# A minibinder on the helix and strand edge of an M48 metallopeptidase

The surface covered by this 64-residue minibinder lay on an M48 family metallopeptidase from Gammaproteobacteria. It comprised an exposed strand edge, a neighbouring helix that mixed hydrophobic and charged side chains, and an acidic patch nearby.

Target sequence: MRRLAWIRQQQAAFVAQPRQSERKMCSGETHYLWGRGYRLDVIQTDGDHSVKLQGGWIRMRVPAHYDAARREALLLEWYRQLLRQRLPVLITKWQEMLKVAPSFVGIKRMKTMWGSCKTDTARIWINLELVKKPPECLEFIVVHEMVHLLERKHNQRFISLMDLHLPNWREHREKLNKMPLAFNRWGY

Starting binder: DFFFWNEKNRMKLAKTAANMMKRAYEAAEKSGIKLSAYGERELEFARKLADRYEKYEKEEKEKQ

Predicted complex (target, then binder):
């Protein structure tokens, strides 16, 4: 009896504690896009759902019954679209500059890295969180992963390629190293 | 989410992205927003890329 009650108490405390920050997604909240802070404005509508940038606001139009999780999913999908739409211009630019091309470009949320490259198959992954950072940081990661198609290791040749093509790359790396990845959303 | 970057897909994907980026930056300029130096270079590249694909499409139509 006492042991079961204690377990239920620990489970309840755990569940209650992790969920407070994830439930917000309300008007006035600050959300970053391309290195700038914007305020979320949640607007109830019977019409089509949308997310749009307007002045200093991210305006989200949703039905009243959308909870915080659905609003967050809509925001993340909007971020993914913005990143997906910018990447082909960057990949085209750097394919021309570096004379290499990926076979595949993916976007996913990553906990410990800003990007990755599987050199055997020329597949690169870009962290969704880069959409929140200055756009120069996205370009740095794209170049970093594409240079791996020429040199797999972070050796002197890799560094020389980065210095040649993106001379200020260390500045952008330092910016990313100072900015935490979103490992946890208040409660995890 | 991902996309294959092969000869079939890359031209269409890059054209769409260049036009959207060009329109977004041009709309910001019309509203009085000053672009950063980086933003100005991105707009310049997007314009060149969009012009390249427009020229290519015109040449392909003239062959038909």
């Amino acid at each position: 009896m006492r042991r079961l009650a204690w377990i239920r108490q620990q489970q309840a405390a755990f569940v209650a504690q992790p969920r407070q920050s994830e439930r917000k997604m309300c008007s006035g909240e600050t959300h970053y896009l391309w290195g700038r802070g914007y305020r979320l404005d949640v607007i109830q509508t019977d019409g089509d759902h949308s997310v749009k940038l307007q002045g200093g606001w991210i305006r989200m139009r949703v039905p009243a019954h959308y909870d915080a999780a659905r609003r967050e999913a809509l925001l993340l999908e909007w971020y993914r679209q913005l990143l997906r739409q910018r990447l082909p211009v960057l990949i085209t630019k750097w394919q021309e500059m570096l004379k290499v091309a990926p076979s595949f470009v993916g976007i996913k949320r990553m906990k410990t890295m800003w990007g990755s490259c599987k050199t055997d198959t020329a597949r690169i992954w870009i962290n969704l969180e880069l959409v929140k950072k200055p756009p120069e940081c996205l370009e740095f990661i794209v170049v970093h992963e594409m240079v791996h198609l020429l040199e797999r290791k972070h050796n002197q040749r890799f560094i020389s390629l980065m210095d040649l093509h993106l001379p200020n790359w260390r500045e952008h790396r330092e910016k990313l190293n100072k900015m935490p990845l979103a490992f946890n959303r208040w409660g995890y | 989410d991902f996309f294959f970057w092969n000869e079939k897909n890359r031209m269409k994907l890059a054209k769409t992205a260049a036009n959207m980026m060009k329109r977004a930056y041009e709309a910001a300029e019309k509203s009085g927003i000053k672009l950063s130096a980086y933003g100005e270079r991105e707009l310049e590249f997007a314009r060149k890329l969009a012009d390249r694909y427009e020229k290519y499409e015109k040449e392909e139509k003239e062959k038909q």

The binder paired its short N-terminal strand with the target's and laid two helices against the target helix. None of these binders was made or assayed, so all structures and effects on binding are predictions. Each mutant was built from, and compared with, the best design up to that point, called the working design.

## 1. Phe3 to Gln, Met21 to Tyr, Tyr38 to Trp

This combination was expected to reduce affinity greatly. Binder Phe3 had rested against target Arg84, Leu87, Pro88 and Val105, with a backbone hydrogen bond to Val105. Gln met only target Phe104, and binder Asp1 lost its salt bridge to target Arg84. Since the other mutated positions kept their partners, disturbed strand pairing seemed the likeliest cause.

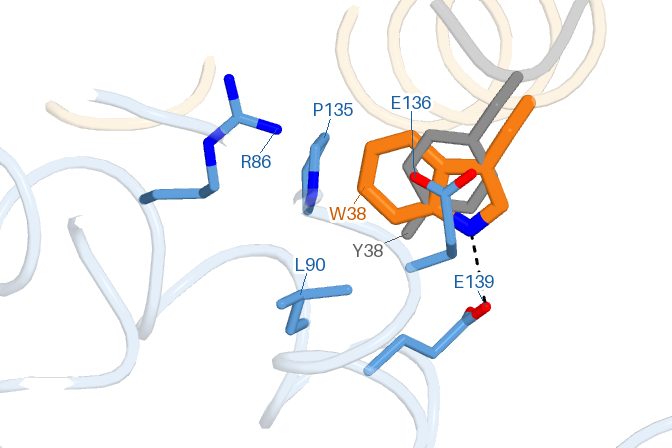
Binder Tyr38 to Trp beside target Pro135, Glu136 and Glu139, with the old side chain gray, the new one orange and target residues blue. These views use one predicted model apiece and draw its polar contacts as dashes; the text counts only contacts that most of the models share.

## 2. Trp5 to Asp, Ala18 to Trp, Tyr38 to Arg

A large loss of affinity was predicted, and the mutant could not be placed reliably on the target. Binder Trp5 had covered target Pro88, Ile91, Thr92 and Pro102 while hydrogen bonding to Gln95. A small carboxylate would suit that largely nonpolar patch poorly, although the accompanying mutations may also have contributed.

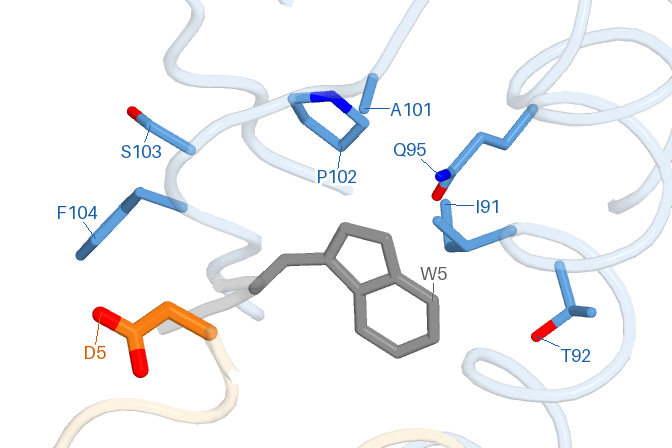
Binder Trp5 to Asp, superimposed on the earlier pose, near target Ile91, Gln95 and Pro102.

## 3. Ala24 to Phe, Lys30 to Ala

These mutations in the first helix were expected to enhance affinity. Binder Ala24 had made no lasting contact, whereas Phe reached target Trp34 and Leu53, extending the interface onto hydrophobic surface. Binder position 30 remained unengaged, so the ring was the more plausible contributor, though it was not tried alone. Both mutations entered the working design.

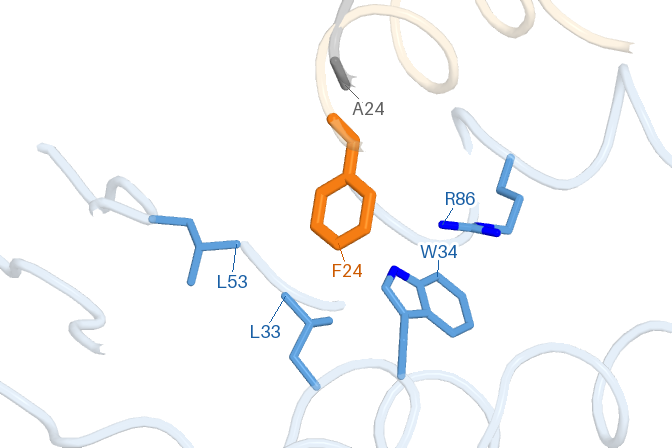
Binder Ala24 to Phe with target Leu33, Trp34, Leu53 and Arg86.

## 4. Tyr25 to Leu, Phe45 to Leu

Predicted affinity fell sharply. Binder Tyr25 had hydrogen bonded to target Arg86, and binder Phe45, in the second helix, had lain against target Val89 and Lys93. Neither leucine maintained contact, and the salt bridge from binder Glu42 to target Arg86 also disappeared. Hydrophobicity alone apparently could not replace the reach and chemistry of these rings.

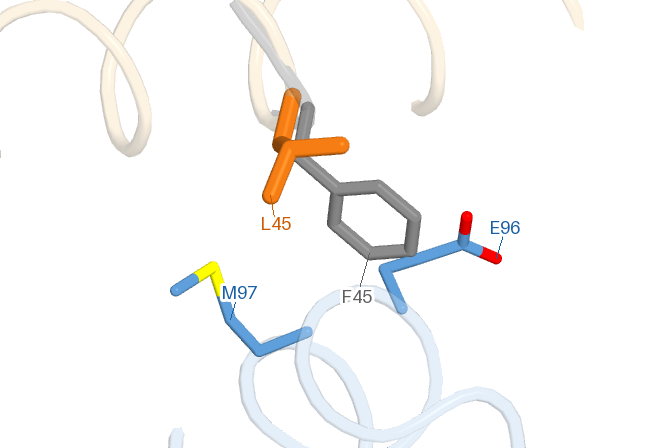
Binder Phe45 to Leu near target Glu96 and Met97, with the old binder superimposed on the new pose.

## 5. Phe3 to Tyr, Phe24 to Trp, Tyr38 to Leu

The mutant was expected to bind far more weakly, and its position on the target was uncertain. Leu could not supply the hydrogen bond from binder Tyr38 to target Glu139, and the enlarged rings may have fitted their hydrophobic sites poorly. These possibilities could not be separated.

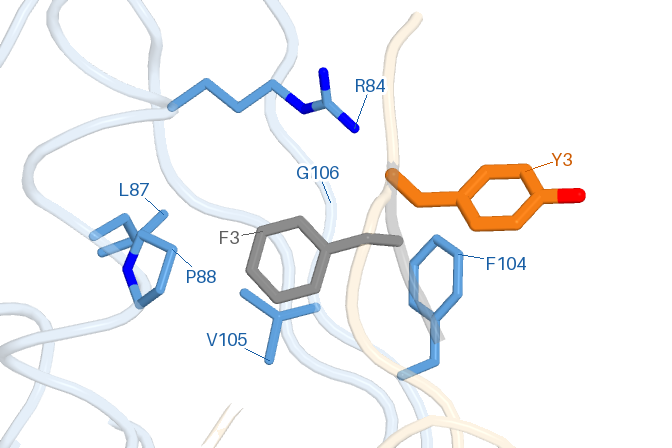
Binder Phe3 to Tyr among target Arg84, Leu87, Pro88 and Val105.

## 6. Leu13 to Ile, Met21 to Leu, Tyr25 to Leu

Together, these were expected to reduce affinity severely, and no dependable complex emerged. The original residues, all in the binder's first helix, had between them touched target Arg86, Pro88 and Val89. Removal of the binder Tyr25 hydroxyl, shared with mutant 4, was a reasonable suspect.

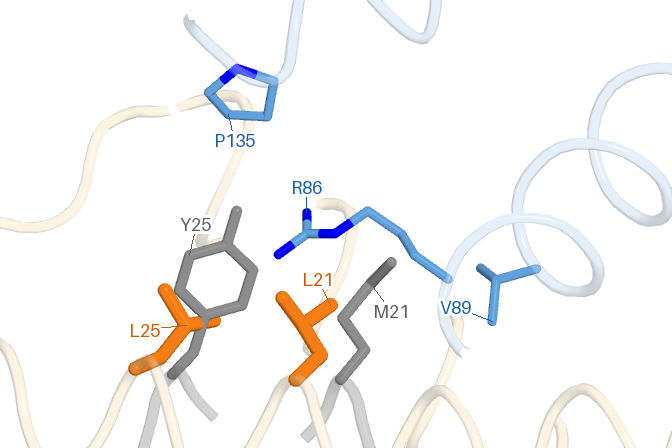
Binder Met21 to Leu and Tyr25 to Leu, overlaid on the earlier pose, near target Arg86, Val89 and Pro135.

## 7. Trp5 to Met, Met21 to Glu, Tyr38 to Asn

Modelled affinity dropped steeply, leaving no trustworthy binding geometry. Met lacked the flat face and hydrogen bond donor of binder Trp5, Glu brought charge to a position beside target Val89, and Asn offered less reach than binder Tyr38. Any of these could have mattered.

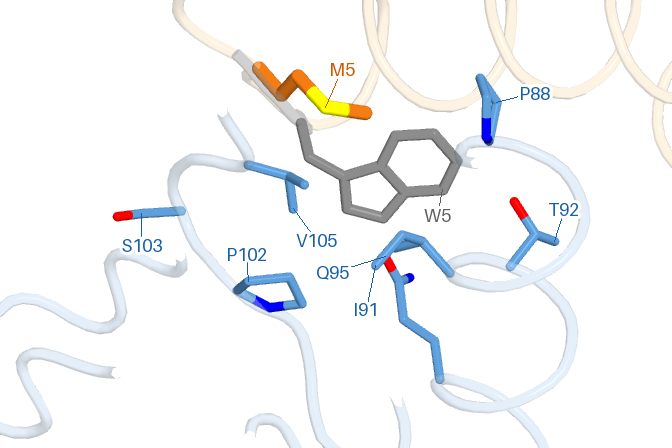
Binder Trp5 to Met beside target Pro88, Ile91, Gln95 and Pro102.

## 8. Ser31 to Glu, Lys34 to Leu

This pair was expected to reduce affinity greatly, and the binder found no convincing placement. Both positions lay where its first helix gave way to a loop. The mutations made that region more negative, but the contacts did not explain the result.

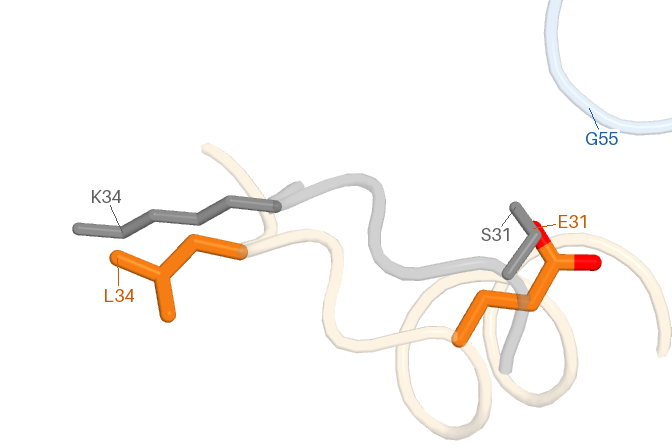
Binder Lys34 to Leu and Ser31 to Glu near target Gly55.

## 9. Phe45 to Asn, Tyr53 to Gln

Much weaker binding was predicted. Binder Asn45 only grazed target Val89 and Lys93, which Phe had covered, and binder position 53 lost a marginal contact with target Thr92. Farther away, binder Asp1 lost its backbone hydrogen bond to target Ile107. As in mutant 4, the result suggested a need for a broad nonpolar face at binder position 45.

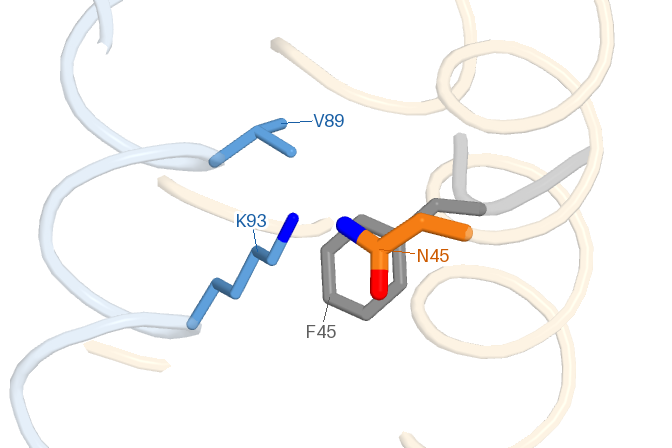
Binder Phe45 to Asn opposite target Val89 and Lys93.

## 10. Met20 to Tyr, Tyr38 to Arg

The expected effect was a large reduction in affinity. Binder Tyr20 still touched target Gln85, while binder Arg38 stayed against target Pro135 and Glu136 and replaced the hydrogen bond to Glu139 with a salt bridge. These contacts offered no clear explanation, but complementary charge was evidently no guarantee of improvement.

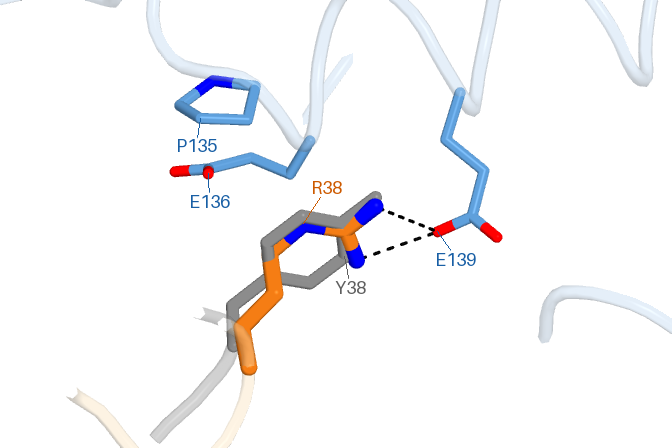
Binder Tyr38 to Arg facing target Pro135, Glu136 and Glu139.

## 11. Trp5 to Gln, Phe24 to Ala

Removing both rings was expected to reduce affinity sharply. Binder Gln5 touched only target Ser103, giving up the tryptophan's broad packing and hydrogen bonds, and binder Ala24 no longer reached target Trp34 or Leu53. The binder shifted, and its Phe2 now paired with target Val105, suggesting that one or both rings had helped fix its position.

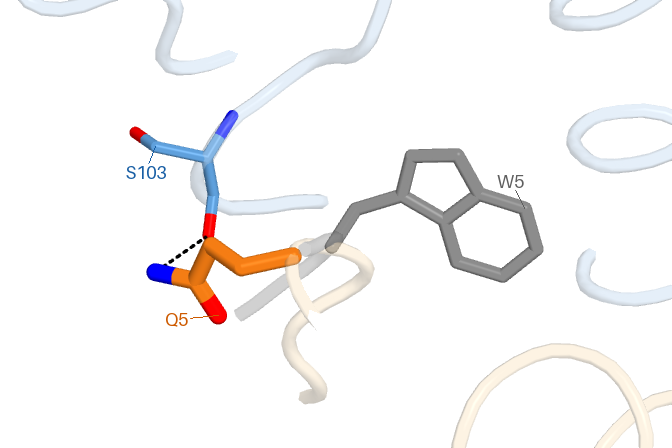
Binder Trp5 to Gln near target Ser103, with the old binder overlaid on the new pose.

## 12. Met20 to Glu, Met21 to Leu, Gly39 to Asp

Enhanced affinity was predicted for this mutant. Binder Asp39 formed a salt bridge with target Arg86, where Gly had made no lasting contact. Binder Glu20 remained against target Gln85, and binder Leu21 met target Gln85 and Arg86. Binder Phe24 exchanged target Trp34 for Leu82, binder Ser31 engaged target Gln54 and the Gly55 backbone, and binder Leu13 left target Pro88.

The new charge pair was an attractive explanation, though not an isolated one. Leu21 had also appeared in mutant 6, showing that a mutation cannot be judged from a single combination. All three mutations joined the working design.

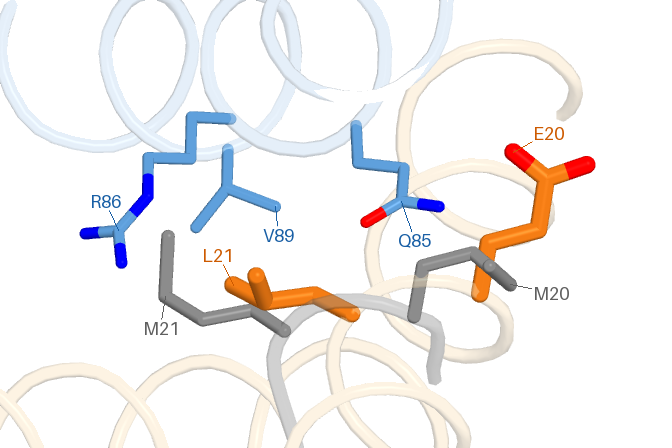
Binder Met21 to Leu and Met20 to Glu alongside target Gln85, Arg86 and Val89.

## 13. Phe3 to Ala, Glu42 to Ser

These mutations were expected to reduce affinity. Like Gln in mutant 1, binder Ala3 touched only target Phe104 and lost its backbone pairing with Val105. Binder Phe2 replaced Asp1 as the partner of target Ile107, suggesting a slipped strand. Binder Glu42 had by now only brushed target Arg86 and Leu90, so its shortening removed little contact.

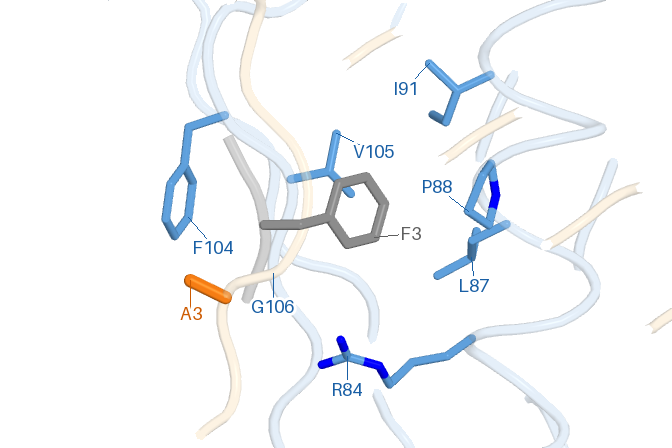
Binder Phe3 to Ala among target Leu87, Pro88, Phe104 and Val105.

## 14. Asp39 to Lys, Phe45 to His

Computed affinity declined greatly, and the complex could not be modelled with confidence. Lys put a positive charge where binder Asp39 had paired with target Arg86, while His offered target Val89 a smaller, more polar ring. Repulsion and poorer packing were both plausible.

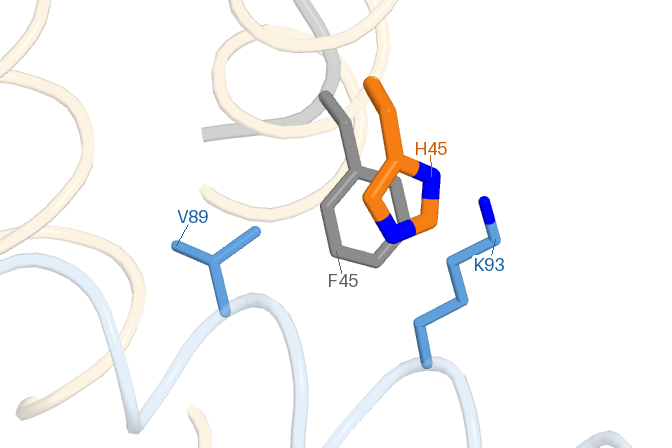
Binder Phe45 to His with target Val89 and Lys93.

## 15. Ala18 to Leu, Leu35 to Tyr, Tyr38 to Arg

A marked reduction in affinity was expected. Binder Leu18 and Tyr35 found no stable partners. Binder Arg38 again formed a salt bridge with target Glu139 but lost Pro135, and binder Phe3 withdrew from target Leu87 and Pro88. Arginine may have been a poor substitute for the tyrosine ring, although it was never introduced alone.

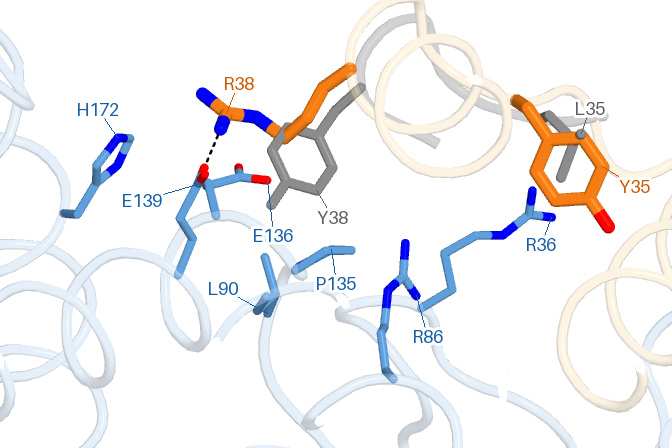
Binder Tyr38 to Arg and Leu35 to Tyr near target Arg36, Pro135, Glu136 and Glu139.

## 16. Asp1 to Met, Tyr25 to Asp, Asp39 to Trp

This set was expected to reduce affinity greatly. Binder Met1 lay against target Arg80, Arg84 and Ile107 without the former salt bridge or backbone hydrogen bond. Target Arg86 lost both its hydrogen bond to binder Tyr25 and its salt bridge to binder Asp39. New packing of binder Trp39 against target Trp34, Arg86 and Pro135 apparently did not compensate.

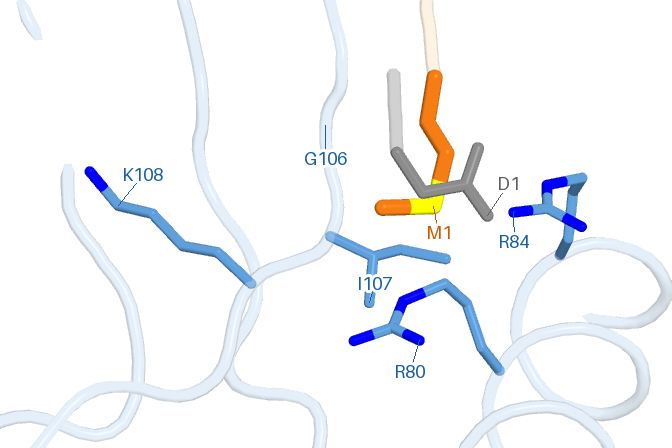
Binder Asp1 to Met beside target Arg80, Arg84 and Ile107.

## 17. Arg10 to Lys, Lys34 to Ile

Predicted affinity was essentially unchanged, and the working design was kept. Binder position 10 still skimmed target Gln95. Binder position 34 retained its backbone hydrogen bond to target Arg36, which plausibly did not require the lysine side chain.

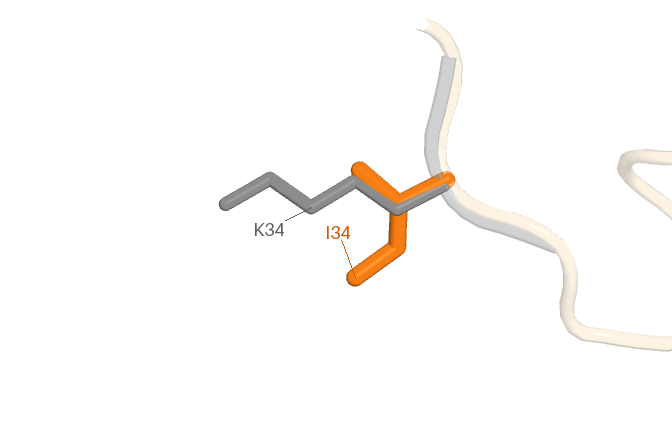
Binder Lys34 to Ile, with no target residue near enough to be drawn.

## What the target favored

The best design was mutant 12, which carried Met20 to Glu, Met21 to Leu, Ala24 to Phe, Lys30 to Ala and Gly39 to Asp. Its interface was confidently modelled, and its predicted affinity was far above that of the starting binder.

Final binder: DFFFWNEKNRMKLAKTAANELKRFYEAAEASGIKLSAYDERELEFARKLADRYEKYEKEEKEKQ

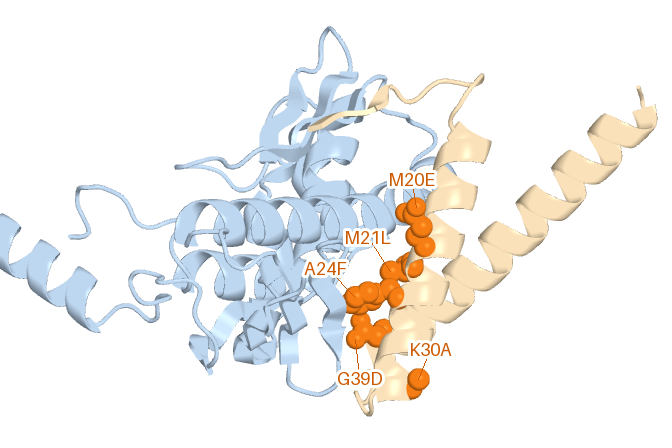
The final complex, with the target pale blue, the binder pale orange and side chains that differ from the start as orange spheres.

The predictions favored a binder strand paired with target Val105 and Ile107, supported by an acidic residue at binder position 1 facing target Arg84 and by binder Phe3 and Trp5 on the adjacent hydrophobic surface. In the binder's helices, they favored Phe24 against target Leu53 and Leu82, Phe45 over target Val89 and Lys93, and Tyr38 combining packing with a hydrogen bond to target Glu139. Target Arg86 was best served by a hydroxyl from binder Tyr25 and a carboxylate from binder Asp39.

Because mutations always came in groups, these preferences remained inferences. Overall, the predictions argued against shrinking or replacing the aromatic anchors, disturbing the strand register, placing positive charge opposite target Arg86, and trading matched polar interactions for bulk.